# Nanobody edits against archaeal ribonuclease P protein component 4

The target is archaeal ribonuclease P protein component 4, a subunit of the enzyme that trims the 5′ end of precursor tRNAs. The site combines a largely hydrophobic β-sheet surface, an adjoining loop and helices rich in charged residues.

Target sequence: MPNYKKIAKRIAKSRIHYLFERATKTFPENRELANKYVDLARLYAQRVRIKIPKEWKRRICHKCKKFLYPSVNCRIRMQSRKGKGSHVSITCLDCGNVNRYYIKI

Starting nanobody sequence: DVQLVESGGGLVQPGGSLRLSCAASGRTSSTYAMGWFRQAPGKEREFIGAIFEALGFIYYAVSEKGRFTISRDNSKNTLYLQMNSLRPEDTAVYYCAAHKKFVDFEYGGPEFYWGQGTLVTVSS

The predicted pose of the binder on its target:
Amino acid sequence: MPNYKKIAKRIAKSRIHYLFERATKTFPENRELANKYVDLARLYAQRVRIKIPKEWKRRICHKCKKFLYPSVNCRIRMQSRKGKGSHVSITCLDCGNVNRYYIKI
Amino acid sequence: DVQLVESGGGLVQPGGSLRLSCAASGRTSSTYAMGWFRQAPGKEREFIGAIFEALGFIYYAVSEKGRFTISRDNSKNTLYLQMNSLRPEDTAVYYCAAHKKFVDFEYGGPEFYWGQGTLVTVSS
């Protein structure tokens, strides 16, 4: 018999990815709708009790929860260090929060 | 330090689809931004969209109307542009570009790494 928990989590992850992909494609023409897709993805992840994948979680401002879209509502700065990784900061222009990440090479 | 080679251009009917590829070699750093531009005859170069590799961010020009999708194959260092519902006004030379810093990728300056371009013609 197939493992229903494993299948359900795989389906949920696919739906979350879909919502974020819709948000990305929608944001240039309708920012409000894009943020609704992100809100739905967050709600669904909470209800199914799975983590949002890193690549999408980094697209959400930690403070105001709005979708971060480069060159529109956030500013990205990065510094590379020899033998280390990249320090990346994303300033949300909607609320001012600085979201920081360290990316190993 | 990065070489970019586009492929997949050609003649396609209106309403059709086409997938462009950009193969990158010479560097494998995740700090590069990569993206697509196009230039129609007699027009200025136009930004389409980009990926910021360090965070996996994909985004599109504000003027983009959702017909194009950027993706990438992690195992092959290749960036893709899927173009659907093509129209005659999409006829252009399509360029892949890369820059070692993501600051304002849509600027598309001469200091970027540029491919040679691939011609897409949308005609009956």
């Amino acid at each position: 018999m197939p493992n229903y928990k494993k299948i359900a989590k795989r389906i949920a992850k696919s739906r979350i990815h879909y919502l974020f992909e819709r948000a990305t494609k929608t944001f240039p023409e309708n920012r409000e709708l894009a943020n609704k897709y992100v809100d739905l993805a967050r709600l669904y992840a909470q209800r199914v009790r799975i983590k949002i994948p890193k690549e999408w979680k980094r697209r959400i401002c930690h403070k105001c929860k709005k979708f971060l879209y480069p060159s529109v509502n956030c500013r990205i700065r990065m510094q590379s260090r020899k033998g280390k990784g990249s320090h990346v900061s994303i300033t949300c222009l909607d609320c001012g929060n600085v979201n920081r990440y360290y990316i190993k090479i | 330090d990065v070489q970019l080679v586009e492929s997949g251009g050609g003649l396609v009917q209106p309403g059709g689809s086409l997938r462009l590829s950009c193969a990158a070699s010479g560097r494998t750093s995740s700090t590069y931004a990569m993206g697509w531009f196009r230039q129609a005859p007699g027009k200025e170069r136009e930004f389409i969209g980009a990926i910021f590799e360090a965070l996996g961010f994909i985004y599109y020009a504000v003027s983009e109307k959702g017909r194009f999708t950027i993706s990438r194959d992690n195992s092959k260092n290749t960036l893709y542009l899927q173009m659907n519902s093509l129209r005659p006004e999409d006829t252009a030379v399509y360029y892949c570009a890369a820059h070692k810093k993501f600051v304002d990728f849509e600027y598309g300056g001469p200091e970027f790494y540029w491919g040679q371009g691939t011609l897409v013609t949308v005609s009956s």

All structures and outcomes here are computed predictions rather than measurements, and real binding may differ. Residues are numbered sequentially along each chain, without an antibody numbering scheme.

In the starting design, CDR2 supplies much of the interface. Binder F52, L55 and F57 cover a patch that includes target I76, M78, V88 and I90, while binder Y59 lies against the loop at target Y69 and P70. Framework residues reach target T24 and K25, and CDR3 meets target I76 and S71. Each variant is made from the working design, the best so far, and compared with it.

## Variant 1: T31V and A54I

With T31V in CDR1 and A54I in CDR2, the nanobody is predicted to bind better. Neither threonine nor valine at position 31 keeps a steady contact with the target. The small A54 only grazes target R58 and I103, whereas I54 rests against target M78 and I103. Nearby, binder F52 trades target M78 for P70, and binder L55 trades target R58 for I76.

Better coverage of the hydrophobic sheet by isoleucine is a plausible explanation, although the effects of the two edits cannot be separated. Both enter the working design.

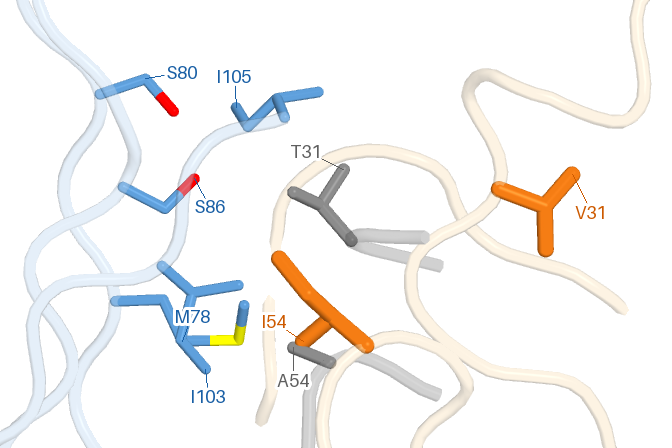
A54I and T31V near target M78, S86 and I103, with old side chains in gray, new ones in orange and target residues in blue. These views use one predicted model apiece and draw its polar contacts as dashes; a bond that most other predictions lack is treated as absent in the text.

## Variant 2: F52G and L55F

Pairing F52G with L55F in CDR2 greatly reduces predicted binding. In the working design, F52 lies against target P70 and I76, and binder L55 against target I76 and V88. The variant has no reliable placement on the target. Glycine removes an aromatic ring and loosens the backbone, while phenylalanine needs more room than leucine, so either edit could upset the fit. Neither is kept.

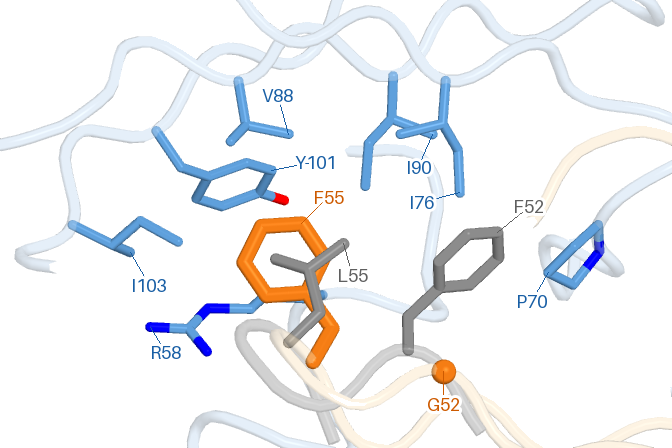
L55F and F52G with target P70, I76, V88 and I90.

## Variant 3: L55V and F57Y

The variant carrying L55V and F57Y in CDR2 is predicted to bind worse. The shorter V55 still touches target V88 but no longer reaches target I76. Binder Y57 retains the contacts of phenylalanine with target R58, R59, I76 and I90, adds target P70, and hydrogen-bonds to the backbone of both arginines.

Extra hydrogen bonds need not be a net gain, because polar groups must give up water to form them. That cost, or the reduced packing at position 55, may explain the result. The working design stays as it is.

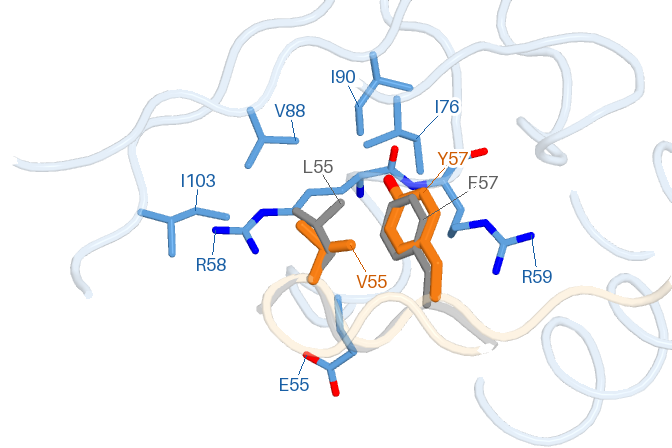
F57Y and L55V with target R58, R59, I76 and V88.

## Variant 4: V103D

With V103D alone in CDR3, predicted binding is sharply reduced. Binder V103 has no stable target contact, and the aspartate variant cannot be placed with confidence, so the contacts offer no explanation. A new charge might alter how the loop sits in this sequence background. Valine stays in the working design.

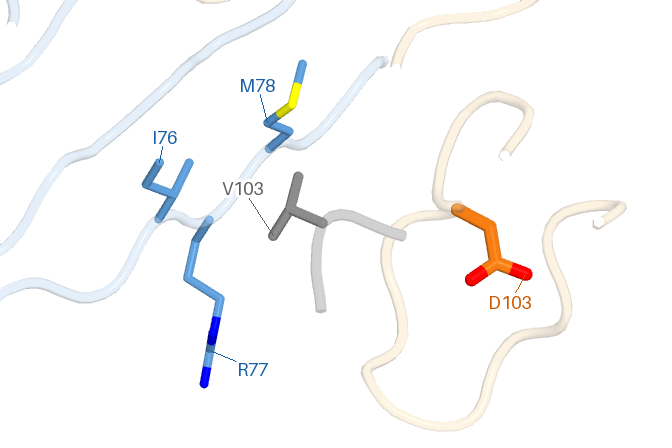
V103D laid onto the earlier design's pose, beside target I76, R77 and M78.

## Variant 5: F57W

The CDR2 edit F57W improves predicted binding. Binder F57 sits between target R58 and R59 on a helix and target I76 and I90 on the sheet. Tryptophan keeps these partners and extends to target L68 and P70 in the loop.

The larger indole probably fills this recess more completely, offering a broad face to both aliphatic and arginine side chains. The gain comes despite the loss of a salt bridge between binder K65 and target E29. W57 is carried forward.

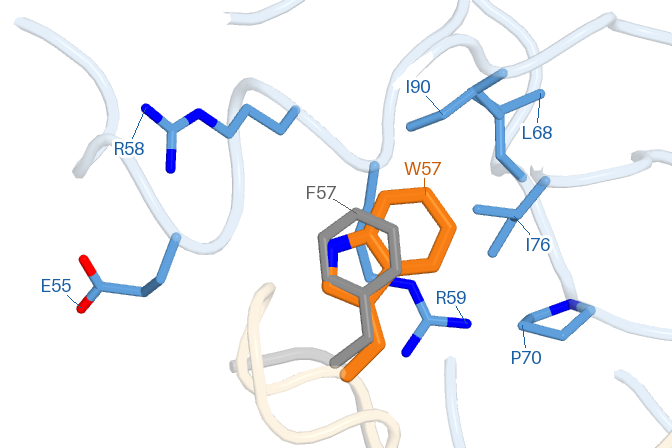
F57W among target R58, R59, L68, P70, I76 and I90.

## Variant 6: I54Y and Y59F

Together, I54Y and Y59F in CDR2 give a nanobody predicted to bind much worse. Beforehand, binder I54 contacts target M78, S86 and I103, and binder Y59 contacts target Y69 and P70. Afterwards, no dependable complex emerges. A rigid phenol may fit poorly at position 54, or the hydroxyl at position 59 may matter more than its contacts suggest. Both edits are dropped.

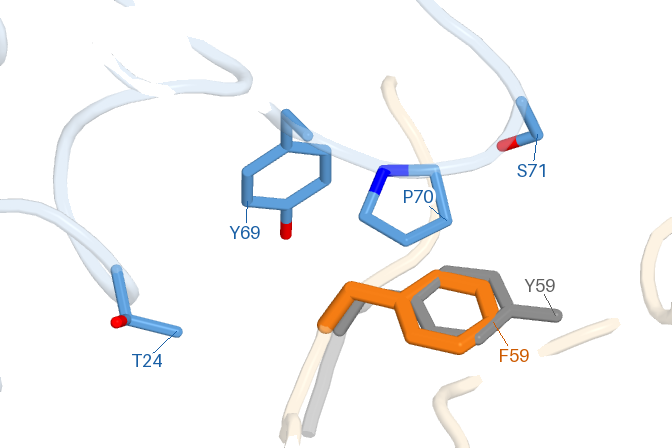
Y59F beside target T24, Y69, P70 and S71.

## Variant 7: V31S

Predicted binding is reduced by V31S in CDR1. Valine has no lasting target contact, and serine only brushes target M78. The clearer change is next door, where binder Y32 loses both its packing against target M78 and its hydrogen bond to target S80. This suggests that a residue can matter by positioning its neighbor. The working design keeps V31.

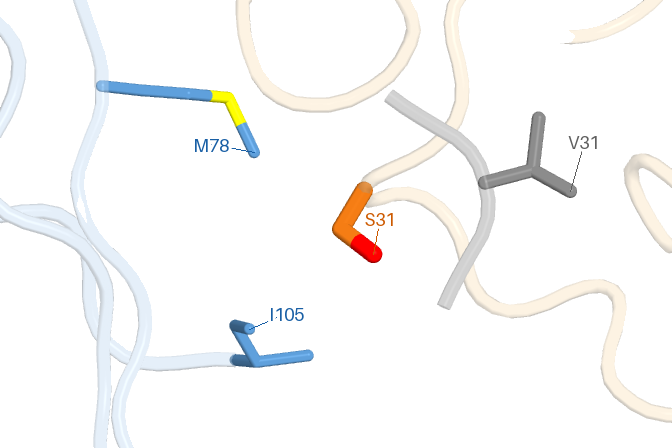
V31S with the old binder laid onto the new pose, near target M78 and I105.

## Variant 8: I58M

With I58M in CDR2, the nanobody is predicted to bind worse. Both residues hydrogen-bond to target R59 through their own backbone, so the contacts do not account for the difference. The β-branched isoleucine may hold the local strand in shape better than flexible methionine does. The edit is not kept.

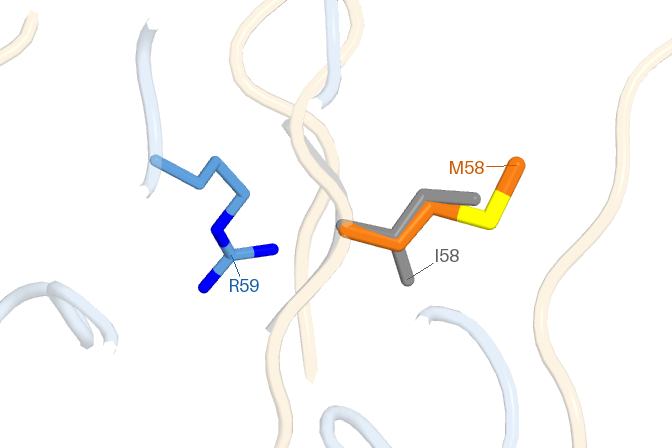
I58M beside target R59.

## Variant 9: I54Q

The CDR2 edit I54Q reduces predicted binding. Isoleucine spans target M78, S86 and I103, but glutamine retains only target M78. A polar amide appears to be a poorer match for this mostly nonpolar surface than a branched hydrocarbon. Because the edit is made alone, it gives direct evidence that the side chain at position 54 matters. I54 stays.

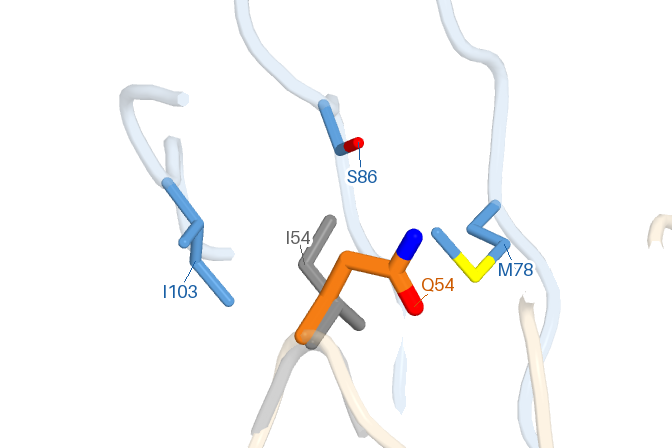
I54Q with target M78, S86 and I103.

## Variant 10: Y59V

After Y59V in CDR2, predicted binding is greatly reduced. Tyrosine lies against target Y69 and P70, whereas valine reaches only the proline, and the nanobody shifts on the target. The hydrogen bonds from binder Y32 to target S80 and from the binder I58 backbone to target R59 disappear, and binder W57 leaves target L68.

New contacts form, from the binder L55 backbone to target R58 and from binder W57 to target E55, but apparently do not compensate. The tyrosine probably helps set the orientation of the whole nanobody, and it is retained.

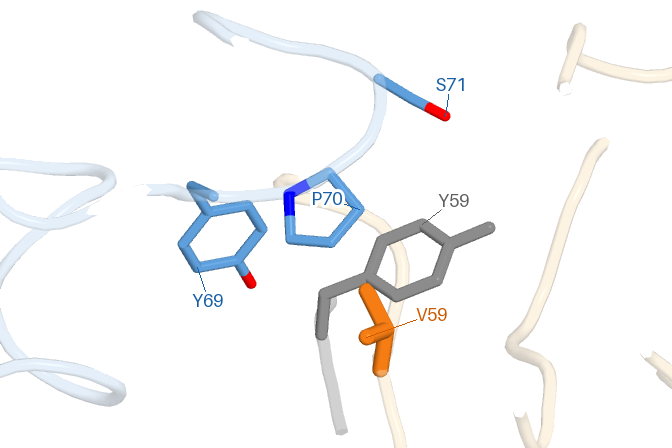
Y59V beside target Y69, P70 and S71.

## Variant 11: Y32N, L55D and I58L

Combining Y32N in CDR1 with L55D and I58L in CDR2 yields a variant predicted to bind far worse. In the working design, Y32 meets target M78 and S80, binder L55 touches target V88, and the binder I58 backbone bonds to target R59. The variant's position is too uncertain to assign contacts.

Burying aspartate against a hydrophobic sheet is usually costly, but losing the ring at position 32 or the β-branch at position 58 could also contribute. None of the edits is adopted.

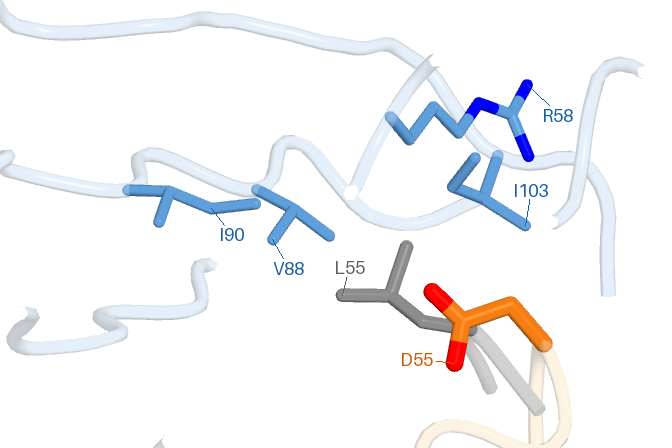
L55D laid onto the earlier design's pose, near target R58, V88, I90 and I103.

## Variant 12: I54F, I58T and E106P

Predicted binding is strongly reduced by I54F and I58T in CDR2 together with E106P in CDR3. Binder F54 keeps target M78 and I103 and exchanges target S86 for I105. Binder T58 lacks the backbone hydrogen bond to target R59, while proline touches target S71 as glutamate does. In the framework, G66 loses its backbone bond to target K25.

The loss of hydrogen bonds at separate places suggests that the nanobody seats less well, though no single edit can be blamed. The working design is unchanged.

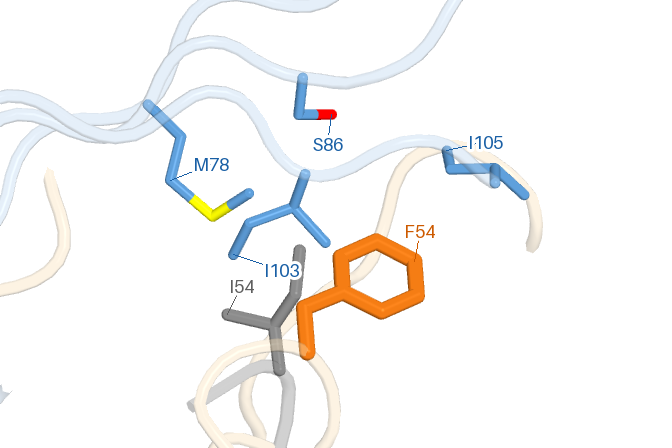
I54F with target M78, S86, I103 and I105.

## Variant 13: W57F and E106S

With W57F in CDR2 and E106S in CDR3, the nanobody is predicted to bind much worse. Phenylalanine gives up target L68 while keeping the other partners of tryptophan, and the short serine loses steady contact with target S71. Variant 5 already favors tryptophan over phenylalanine, so the reversal probably explains part of the loss. The share due to serine is unknown, and both edits are set aside.

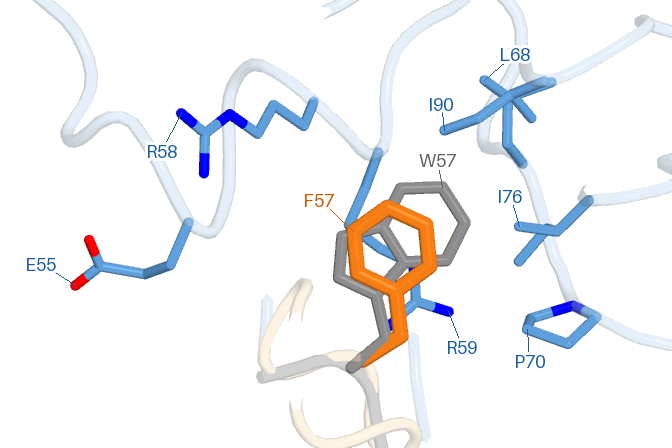
W57F among target R58, R59, L68, P70, I76 and I90.

## Variant 14: W57Y and E106R

W57Y in CDR2 plus E106R in CDR3 sharply reduces predicted binding. The original W57 fills the recess between target helix, loop and sheet, and binder E106 rests on target S71. No trustworthy arrangement is found for the variant. Tyrosine offers less ring surface, and arginine reverses a charge facing an already basic target, so both are plausible liabilities. Neither is carried forward.

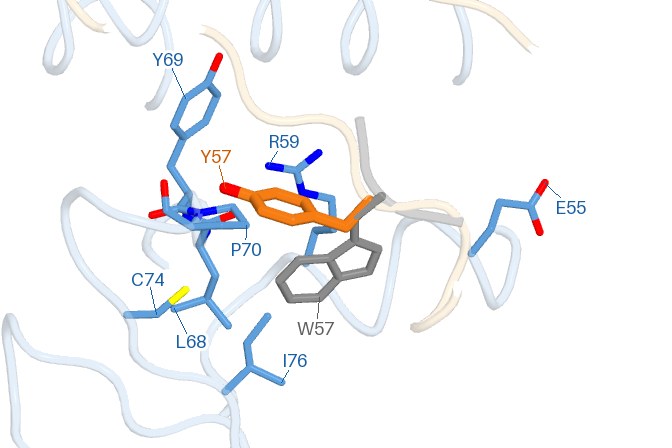
W57Y laid onto the earlier design's pose, near target R59, L68, P70 and I76.

## Variant 15: L55I, W57Y and I58L

The CDR2 combination L55I, W57Y and I58L is predicted to bind far worse. Binder I55 adds target I76 and I103 to the existing contact with target V88. Binder L58 keeps the backbone bond to target R59 and also touches target T24. Binder Y57 gains a hydrogen bond to the backbone of target R58 but loses target L68.

These mostly added contacts do not readily explain so large a decline. Poorer filling at position 57 or altered branching at its neighbors may be responsible. The edits are discarded.

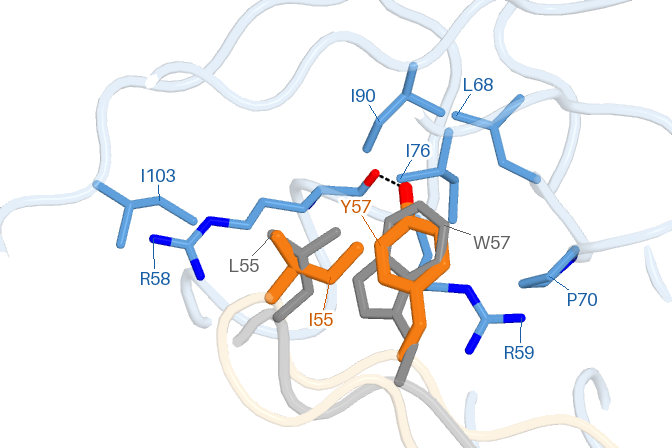
W57Y and L55I with target R58, L68, I76 and I103.

## Variant 16: F52P, W57Y and E106T

With F52P and W57Y in CDR2 and E106T in CDR3, predicted binding is greatly reduced. The edits replace the ring lying on target I76, the indole in the recess and the glutamate on target S71, and the resulting complex is too uncertain to interpret. Proline might also distort the CDR2 backbone. Every variant containing Y57 so far fares worse, though always alongside other edits. The working design stands.

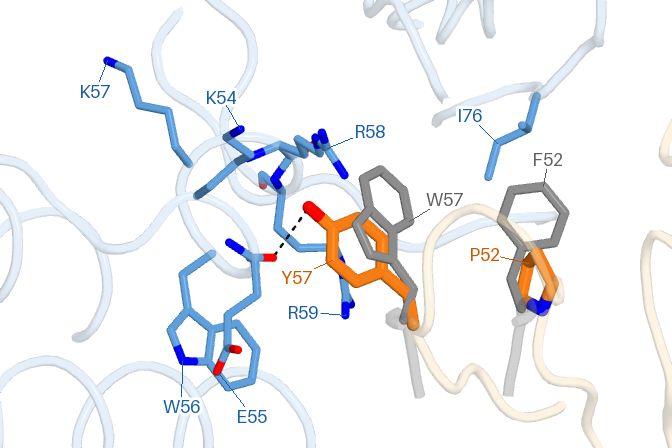
W57Y and F52P with target E55, R58, R59 and I76.

## Variant 17: I58T, F102L and V103D

With I58T in CDR2 and F102L and V103D in CDR3, predicted binding is improved. Binder T58 preserves the backbone bond to target R59, and binder L102 covers target I76 and M78 as phenylalanine does. Unlike valine, binder D103 engages the target, lying against its R77 and hydrogen-bonding to the backbone of its M78. Elsewhere, binder Y32 gains target I105, and binder W57 bonds to the backbone of target E55.

Aspartate is chemically suited to an exposed backbone beside an arginine, yet V103D alone is strongly unfavorable in variant 4. Its effect therefore depends on context. Perhaps the smaller L102 lets CDR3 settle where the carboxylate finds a partner, although T58 may also contribute. All three edits join the working design.

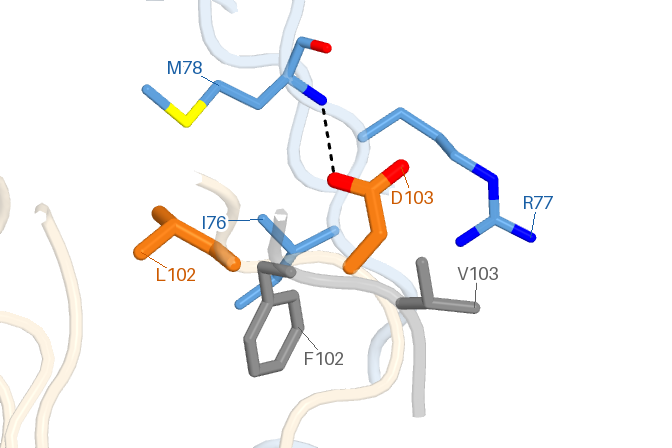
F102L and V103D beside target I76, R77 and M78.

## Variant 18: E53L and G56N

E53L and G56N in CDR2 leave predicted binding essentially unchanged. Position 53 has no steady target contact with either side chain. Binder G56 only skims target E55, whereas asparagine lies against it and forms a hydrogen bond. Meanwhile, binder I54 loses target I103, so the gain and loss may cancel. The edits are not taken up.

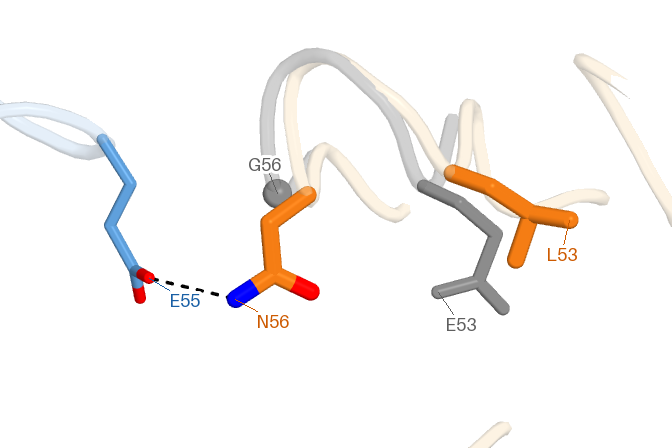
G56N and E53L with target E55.

## The final design

Variant 17 is the best overall and is predicted to bind far better than the starting nanobody, with a confidently modelled interface. It carries T31V, A54I, F57W, I58T, F102L and V103D.

Final sequence: DVQLVESGGGLVQPGGSLRLSCAASGRTSSVYAMGWFRQAPGKEREFIGAIFEILGWTYYAVSEKGRFTISRDNSKNTLYLQMNSLRPEDTAVYYCAAHKKLDDFEYGGPEFYWGQGTLVTVSS

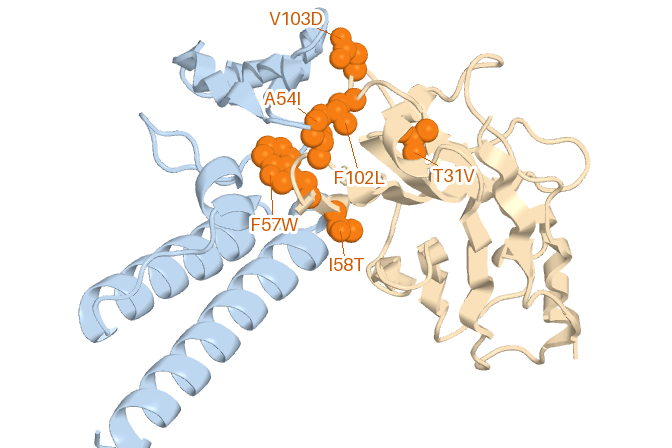
The final complex, with the target in pale blue, the binder in pale orange and side chains that differ from the start as orange spheres.

## What this target wants from a binder

The predictions favor a hydrophobic CDR2 with closely matched shapes. Single edits support tryptophan at binder position 57 for the recess by target R58, R59 and I76, isoleucine at binder position 54 for the sheet, and tyrosine at binder position 59 against target Y69 and P70. Binder F52 and L55 complete this surface, though the evidence for them comes only from combined edits.

Around that core, the favored design has V31 beside the contacting Y32, a β-branched residue at position 58 with its backbone bonded to target R59, and framework contacts to target T24 and K25. In CDR3 it keeps E106 on target S71 and places binder L102 and D103 along the strand from target I76 to M78. The aspartate is favored only in the company of binder T58 and L102.

The predictions disfavor the binder edits V31S, I54Q, I58M and especially Y59V or V103D alone. They also disfavor the tested combinations that remove the ring at position 52, put tyrosine at position 57, or replace L55 or E106, even when new contacts appear.